The surface this antibody Fv covers on Binder of sperm protein homolog 1, from Boreoeutheria, centres on an acidic loop with a hydrophobic tip, flanked by aromatic and basic side chains. All structures and effects on binding described here come from computation rather than experiment.

Target: MAQPLDFLLVSICLFHSLFSFQVEDYYAPTIESLIRNPETEDGACVFPFLYRSEIFYDCVNFNLKHKWCSLNKTYQGYWKYCALSDYAPCAFPFWYRHMIYWDCTEDGEVFGKKWCSLTPNYNKDQVWKYCIE

Starting design: VH: DVQLQESGPSLVKPSQTLSLTCSVTGDSITSDYWSWIRKFPGNRLEYMGYVSYDGDTLYNPSLKSRISITRDTSKNQYYLDLNSVTTEDTATYYCANGGFEYWGQGTLVTVSA VL: DIVLTQSPATLSVTPGNSVSLSCRASQSIEEALHWYQQKSHESPRLLIKYATELVSGIPSRFSGSGSGTDFTLSINSVETEDFGMYFCQQVSPPTVTFGGGTKLEIK

Backbone model:
């Protein structure tokens, strides 16, 4: 009589295949992923970078202790925590509404905090960061 | 301390212009952003727009053809004009400073025939 | 346009328990997210600035977390005066948008 064991082995193989398929992207440095993709000690941040179908123009945080960046244009599991020198610089000059800005501005930020664009054309890209005061 | 107070009519007929005044004391309107916000029945907030410290304005795109925010620095007041109102514009209207630390008490404006 | 999605729409809690309210932005807004409380017949009250900064005079049982797109307001040991509406607000230059709100009510 054929054993149920053949069915069990097929089910285990199908489960592993489905589980492997669910891990289609390289893990980013999240709490769950730190074991699988440890920090890369050498390398430079690449901006912009693609992670989980999104484009990032600076260091990001996904509930980690510190912000991190990809070391490749498309994230492939190589990452580092950002030091102050790794953060993307302001893109001066930048175009915002009717003006060209050569420095951080509070214009349009209703709480009065200074910011800058991370691209030369803020009207198109709308990616920005707060400036250090 | 800064205080804001809304004033204006509580009832406006459809197709007319809703006009409100925010009177500001304790600060100059040339030193901050000055906003209008409204709360609809059902507790939904909508940001309407601002006039800034240098007189520049920004309006919610959904209102852009109908809204005007102006100021009078000599009276330390700023104003909301909303043209061509409908019953969908019935709401409690608030004024607030930049940073949204200070709000007016709100004024209910009903639009009905 | 930046859309803020608050969840849940209504949250029922027994006083003394802790809760978390979610606000999700349709694109990254850095830390440009602020939290408000609005009780019946009152103006909104600013609780948290820049995602995490507790406003002076707000009880320490309130805290905020998150950056980028996912933000949380936490209330540790809810008190009876905490019931009401809670709104998130984004201020990515030059836009200002409010979320749809979460109603916190007694269970």
């Amino acid at each position: 009589m054929a054993q149920p064991l053949d069915f069990l082995l097929v089910s285990i193989c199908l489960f592993h295949s489905l589980f492997s398929f669910q891990v289609e992207d390289y893990y980013a440095p999240t709490i769950e992923s730190l074991i699988r993709n440890p920090e890369t000690e050498d390398g430079a941040c690449v901006f912009p970078f693609l992670y989980r179908s999104e484009i990032f123009y600076d260091c990001v945080n996904f509930n980690l202790k510190h912000k991190w960046c990809s070391l490749n244009k498309t994230y492939q599991g190589y990452w580092k925590y950002c030091a102050l020198s790794d953060y993307a610089p302001c893109a001066f000059p930048f175009w915002y509404r009717h003006m060209i800005y050569w420095d951080c501005t509070e214009d349009g930020e209703v709480f009065g905090k200074k910011w800058c664009s991370l691209t030369p054309n803020y009207n198109k890209d709308q990616v920005w960061k707060y400036c250090i005061e | 301390d800064v205080q804001l107070q809304e004033s204006g009519p509580s009832l406006v007929k459809p197709s007319q212009t809703l006009s409100l005044t925010c009177s500001v004391t304790g600060d100059s309107i040339t030193s901050d952003y000055w906003s209008w916000i409204r709360k609809f029945p059902g507790n939904r907030l909508e940001y309407m727009g601002y006039v800034s410290y240098d007189g520049d304005t920004l309006y919610n795109p959904s209102l852009k053809s109908r809204i005007s925010i102006t100021r009078d620095t000599s009276k330390n007041q700023y104003y909301l004009d909303l043209n061509s109102v409908t019953t969908e514009d019935t709401a409690t209207y608030y004024c607030a400073n930049g940073g949204f630390e200070y709000w007016g008490q709100g004024t209910l404006v009903t639009v009905s025939a | 346009d930046i859309v803020l999605t608050q969840s849940p729409a209504t949250l029922s809690v027994t006083p003394g328990n802790s809760v978390s309210l979610s606000c999700r932005a349709s694109q990254s807004i850095e830390e440009a997210l602020h939290w408000y409380q609005q009780k019946s017949h009152e103006s909104p009250r600013l609780l948290i600035k820049y995602a995490t900064e507790l406003v002076s005079g707000i009880p320490s049982r309130f805290s905020g977390s998150g950056s980028g797109t996912d933000f949380t307001l936490s209330i540790n040991s809810v008190e009876t005066e905490d019931f009401g509406m809670y709104f998130c607000q984004q201020v990515s230059p030059p836009t200002v948008t409010f979320g749809g709100g979460t109603k916190l009510e007694i269970k």

Numbering runs sequentially along each chain. Binder residues are marked VH or VL, and all others belong to the target. Each variant is built on and compared with the incumbent, the best design so far.

## Variant 1

Q: What does VL V91A do in CDR-L3?

A: Predicted affinity is about unchanged, so the starting design stays. VL Val91 packs against Val110 and Phe111, while alanine reaches only Phe111. A new contact from VL Gln89 to Phe111 may compensate.

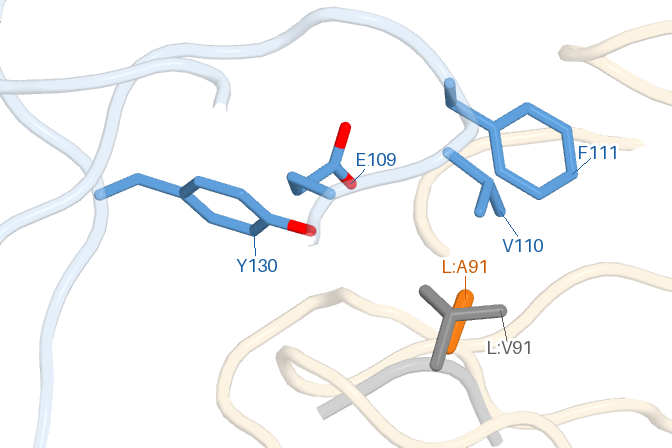
VL V91A near Val110 and Phe111, with the old side chain gray, the new one orange and target residues blue. Only one of the repeated predictions is pictured each time, with dashes for its possible hydrogen bonds; some don't hold up in repeat predictions, and the text doesn't count them.

## Variant 2

Q: How does VL E30Q fare in CDR-L1?

A: It is expected to enhance affinity and becomes the incumbent. Like the glutamate, VL Gln30 lies against Trp128 and Lys129, but it adds a hydrogen bond to the Trp128 backbone. That bond, or shedding a charge beside an aromatic ring, may explain the gain.

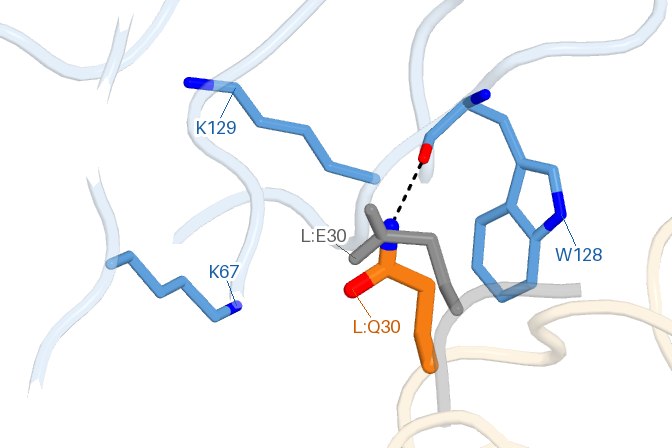
VL E30Q with Lys67, Trp128 and Lys129.

## Variant 3

Q: What follows from VL P94R in CDR-L3?

A: The calculation disfavors it, and it is dropped. Arginine keeps the proline's contact with Tyr96 and adds a backbone hydrogen bond with Gly108, but brings positive charge close to Arg97. Repulsion and lost loop rigidity are plausible costs.

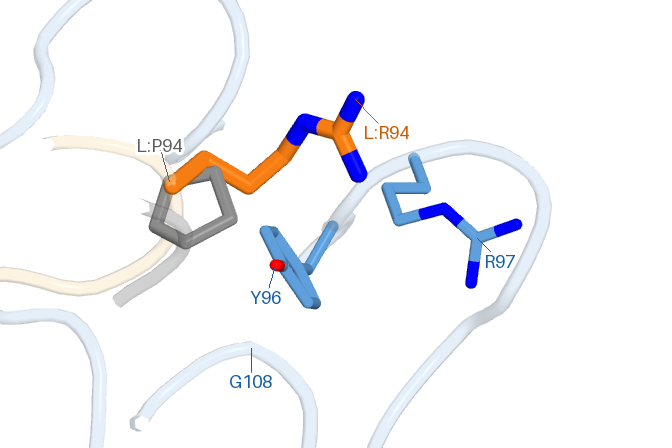
VL P94R with Tyr96, Arg97 and Gly108.

## Variant 4

Q: What is the effect of VH Y53E in CDR-H2?

A: The calculation sees little difference, and the incumbent stands. The tyrosine's hydrogen bond to Asp107 disappears and the glutamate sits near the like-charged Glu106, so these contacts do not explain the tolerance.

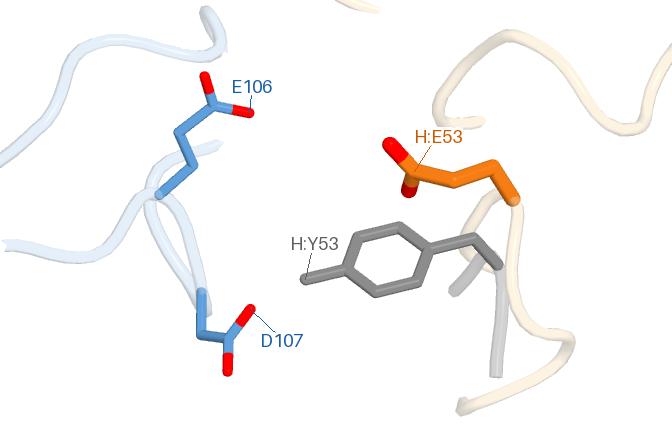
VH Y53E with Glu106 and Asp107.

## Variant 5

Q: How does VL S28Y perform in CDR-L1?

A: Predicted affinity increases, and the edit is carried forward. The serine has no lasting contact, whereas VL Tyr28 packs against Phe56, Val60 and Phe62. It also hydrogen-bonds to the Asn61 backbone and, through its own backbone, to Glu54. Elsewhere, VL Ser67 bonds to Asn61 and VL Glu31 forms a salt bridge with Lys113. Engaging this additional patch probably drives the gain.

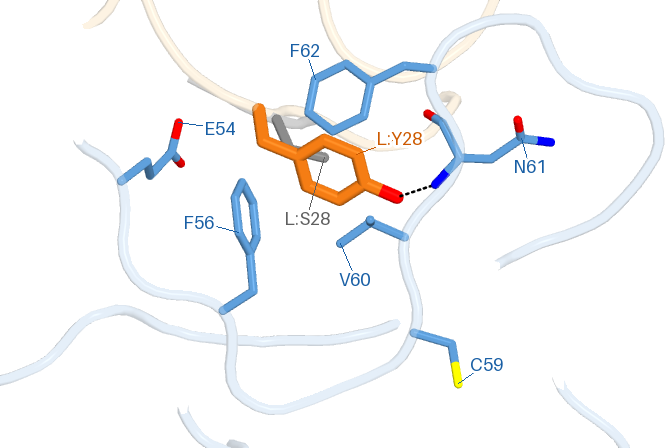
VL S28Y with Glu54, Phe56 and Val60 to Phe62, the old binder laid onto the new pose.

## Variant 6

Q: What happens with VH F100W/VL S92D, in the two CDR3 loops?

A: The pair is predicted to destabilize the complex greatly and is discarded. In the incumbent, VH Phe100 rests on Val110 and Phe111, and VL Ser92 on Trp128. The variant cannot be placed reliably on the target, so its contacts are unknown and this result alone blames neither edit.

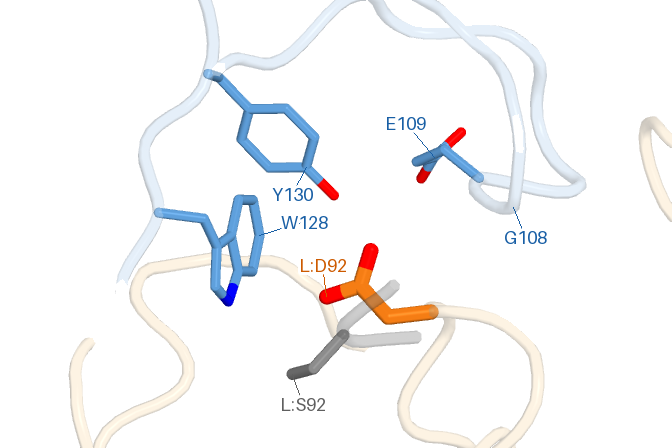
VL S92D with Gly108, Glu109, Trp128 and Tyr130, the variant laid onto the earlier design's pose.

## Variant 7

Q: What does VL S92D do alone?

A: It underperforms in silico and is not kept. Aspartate replaces the serine's packing on Trp128 with a hydrogen bond, which may not repay the cost of partly burying a charge. The loss is smaller than the pair's, suggesting that VH F100W adds harm in that combination.

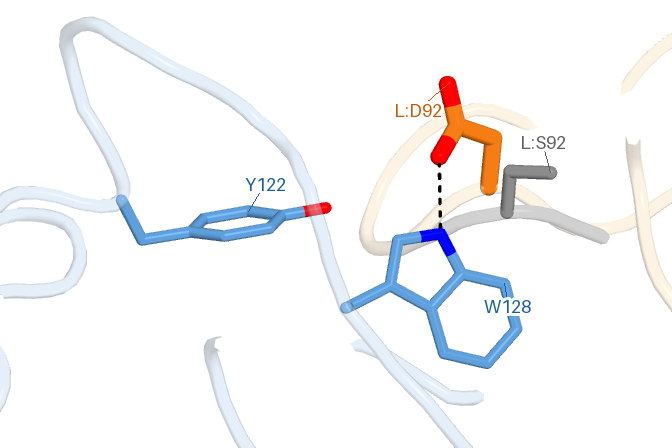
VL S92D with Tyr122 and Trp128.

## Variant 8

Q: How does VH L58F/G99Q fare, in CDR-H2 and CDR-H3?

A: Predicted affinity holds about level, and neither edit is kept. VH Phe58 loses the leucine's contact with Arg97. VH Gln99 trades the glycine's backbone hydrogen bond with Val110 for packing on Phe111 and a bond to its backbone. Gains and losses may cancel.

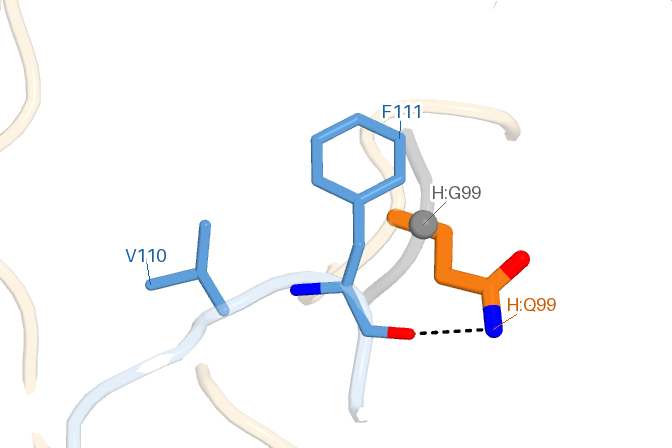
VH G99Q with Val110 and Phe111.

## Variant 9

Q: What comes of VL Y28L?

A: It is expected to reduce affinity, so tyrosine stays. Leucine touches only Phe56, giving up Val60, Phe62 and the hydrogen bonds to Glu54 and Asn61. Hydrophobicity alone appears insufficient here.

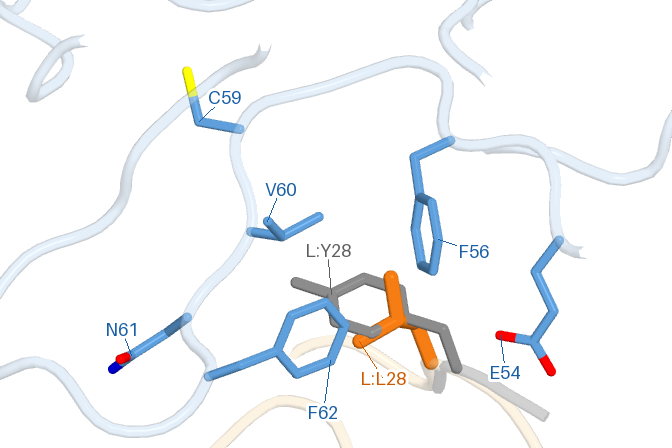
VL Y28L with Glu54, Phe56 and Val60 to Phe62.

## Variant 10

Q: What does VL V91N do?

A: It performs much like the incumbent in silico and is not adopted. Asparagine keeps the valine's packing on Glu109 and Val110, loses Phe111, and hydrogen-bonds to the backbones of Gly108 and Val110. Polar contacts seem able to substitute here without adding a net benefit.

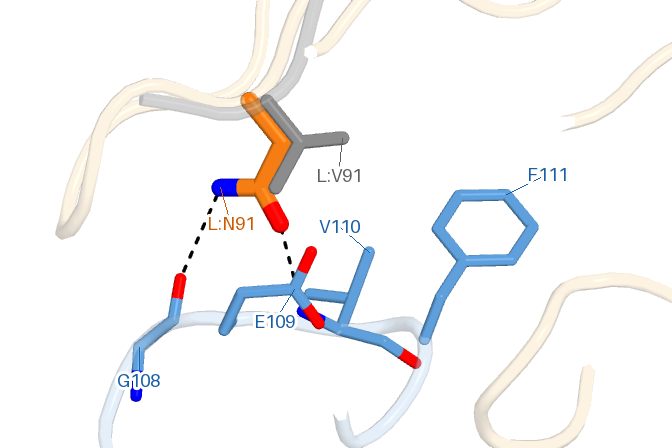
VL V91N with Gly108 to Phe111.

## Variant 11

Q: What is the effect of VH L58T?

A: The calculation is essentially indifferent, so leucine remains. Threonine hydrogen-bonds to Arg97 instead of packing against it, while VH Asp56 loses its salt bridge to that arginine. One polar contact may simply replace another.

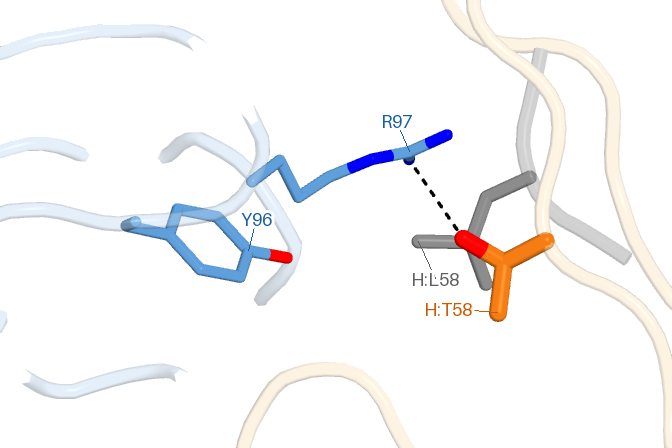
VH L58T with Tyr96 and Arg97.

## Variant 12

Q: How does VH Y53D/VL Q30L perform?

A: Predicted affinity barely moves, and the incumbent stays. VH Asp53 makes no lasting contact where the tyrosine now bonds to Glu106. VL Leu30 still packs on Trp128 but loses the glutamine's hydrogen bond. Although the edits are not separated, this hints that being uncharged matters more at VL position 30 than that bond does.

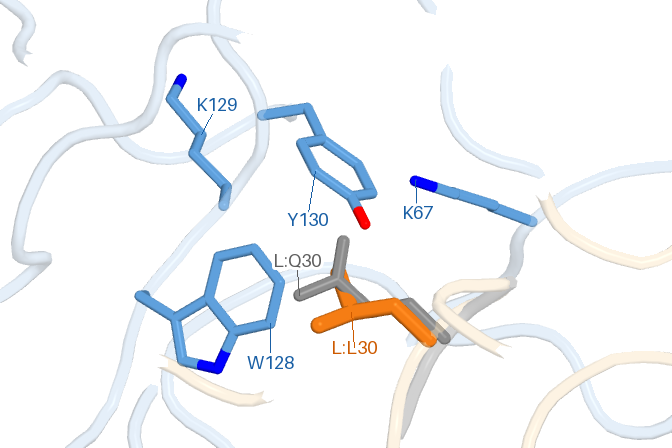
VL Q30L with Lys67 and Trp128 to Tyr130.

## Variant 13

Q: What happens with VL Y50W/S92K, in CDR-L2 and CDR-L3?

A: The pair is favored by the calculation and becomes the incumbent. VL Trp50 keeps the tyrosine's contacts with Phe111, Lys113 and Tyr130, and its larger ring also reaches Glu109. VL Lys92 retains the serine's contact with Trp128 and extends to Gln126, packing against it and hydrogen-bonding to its backbone. Wider coverage may explain the gain, but neither edit can be credited alone.

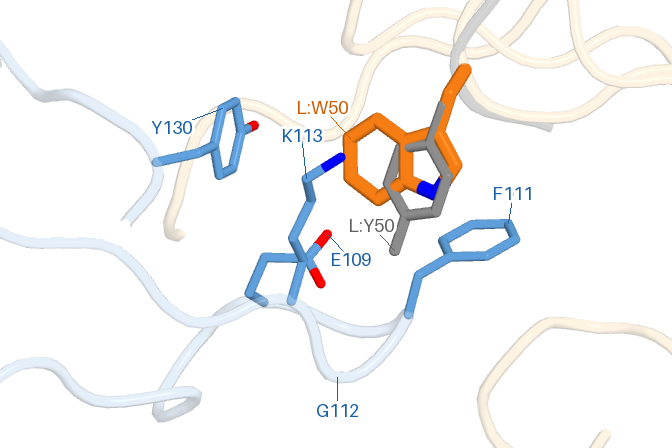
VL Y50W with Glu109, Phe111, Lys113 and Tyr130.

## Variant 14

Q: What does VL Y28F do?

A: Predicted affinity decreases sharply, and the edit is rejected. Phenylalanine preserves the packing on Phe56, Val60 and Phe62 and the backbone bond to Glu54, but has no hydroxyl to bond with the Asn61 backbone. VL Ser67 also loses a bond to Asn63. The hydroxyl probably helps anchor this edge of the interface.

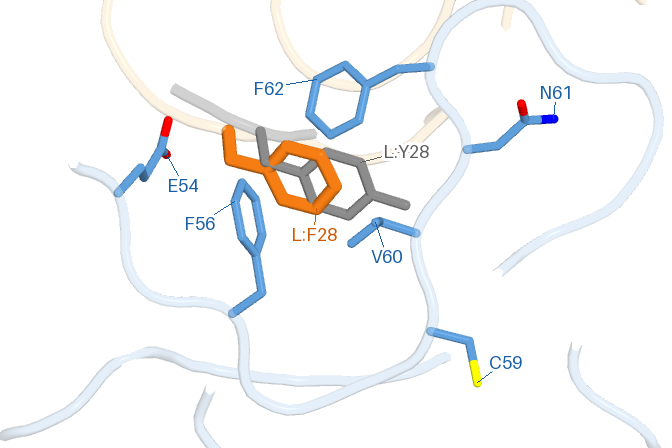
VL Y28F with Glu54, Phe56 and Val60 to Phe62.

## Variant 15

Q: And the reversion VL Y28S?

A: It underperforms by a wide margin in silico, so tyrosine is retained. Serine only grazes Glu54 and Trp128, leaving the hydrophobic patch, and VL Ser67 loses its bond to Asn61. A hydroxyl apparently needs the ring's reach and packing to be useful here.

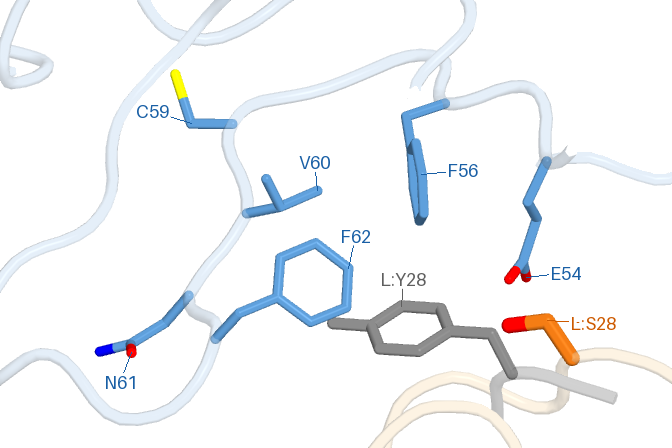
VL Y28S with Glu54, Phe56 and Val60 to Phe62.

## The overall best

Variant 13, carrying VL S28Y/E30Q/Y50W/S92K, is the best design. It has a confidently modelled interface and far outperforms the starting design in silico.

Final design: VH: DVQLQESGPSLVKPSQTLSLTCSVTGDSITSDYWSWIRKFPGNRLEYMGYVSYDGDTLYNPSLKSRISITRDTSKNQYYLDLNSVTTEDTATYYCANGGFEYWGQGTLVTVSA VL: DIVLTQSPATLSVTPGNSVSLSCRASQYIQEALHWYQQKSHESPRLLIKWATELVSGIPSRFSGSGSGTDFTLSINSVETEDFGMYFCQQVKPPTVTFGGGTKLEIK

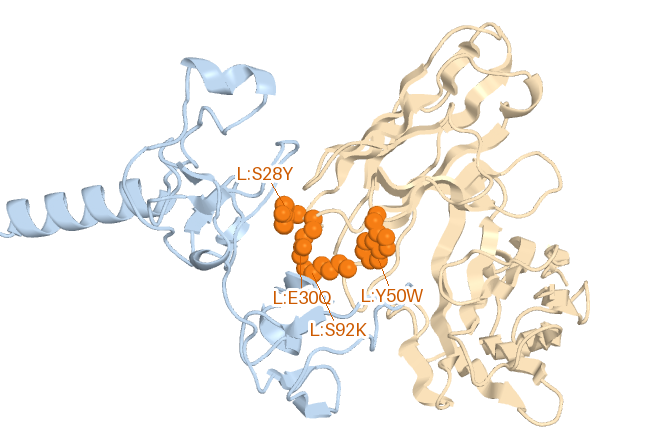
The whole final complex, with the target pale blue, the binder pale orange and side chains that differ from the start as orange spheres.

## What this target wants

The predictions most clearly favor tyrosine at VL position 28, with a ring for Phe56, Val60 and Phe62 and a hydroxyl for the Asn61 backbone. Around Trp128, they favor an uncharged residue such as VL Gln30, along with VL Lys92 when paired with VL Trp50, which spans Phe111 and Tyr130.

At the modelled core, VH Phe100 and VL Val91 cover Val110 and Phe111, VL Pro93 and Pro94 meet target aromatics, and VH Asp56 pairs with Arg97. VH positions 53 and 58 and VL position 91 appear tolerant, with no predicted gain from the replacements tried.

The calculations argue against leucine, phenylalanine or serine at VL position 28, arginine at VL position 94 near Arg97, and aspartate at VL position 92, especially alongside VH F100W.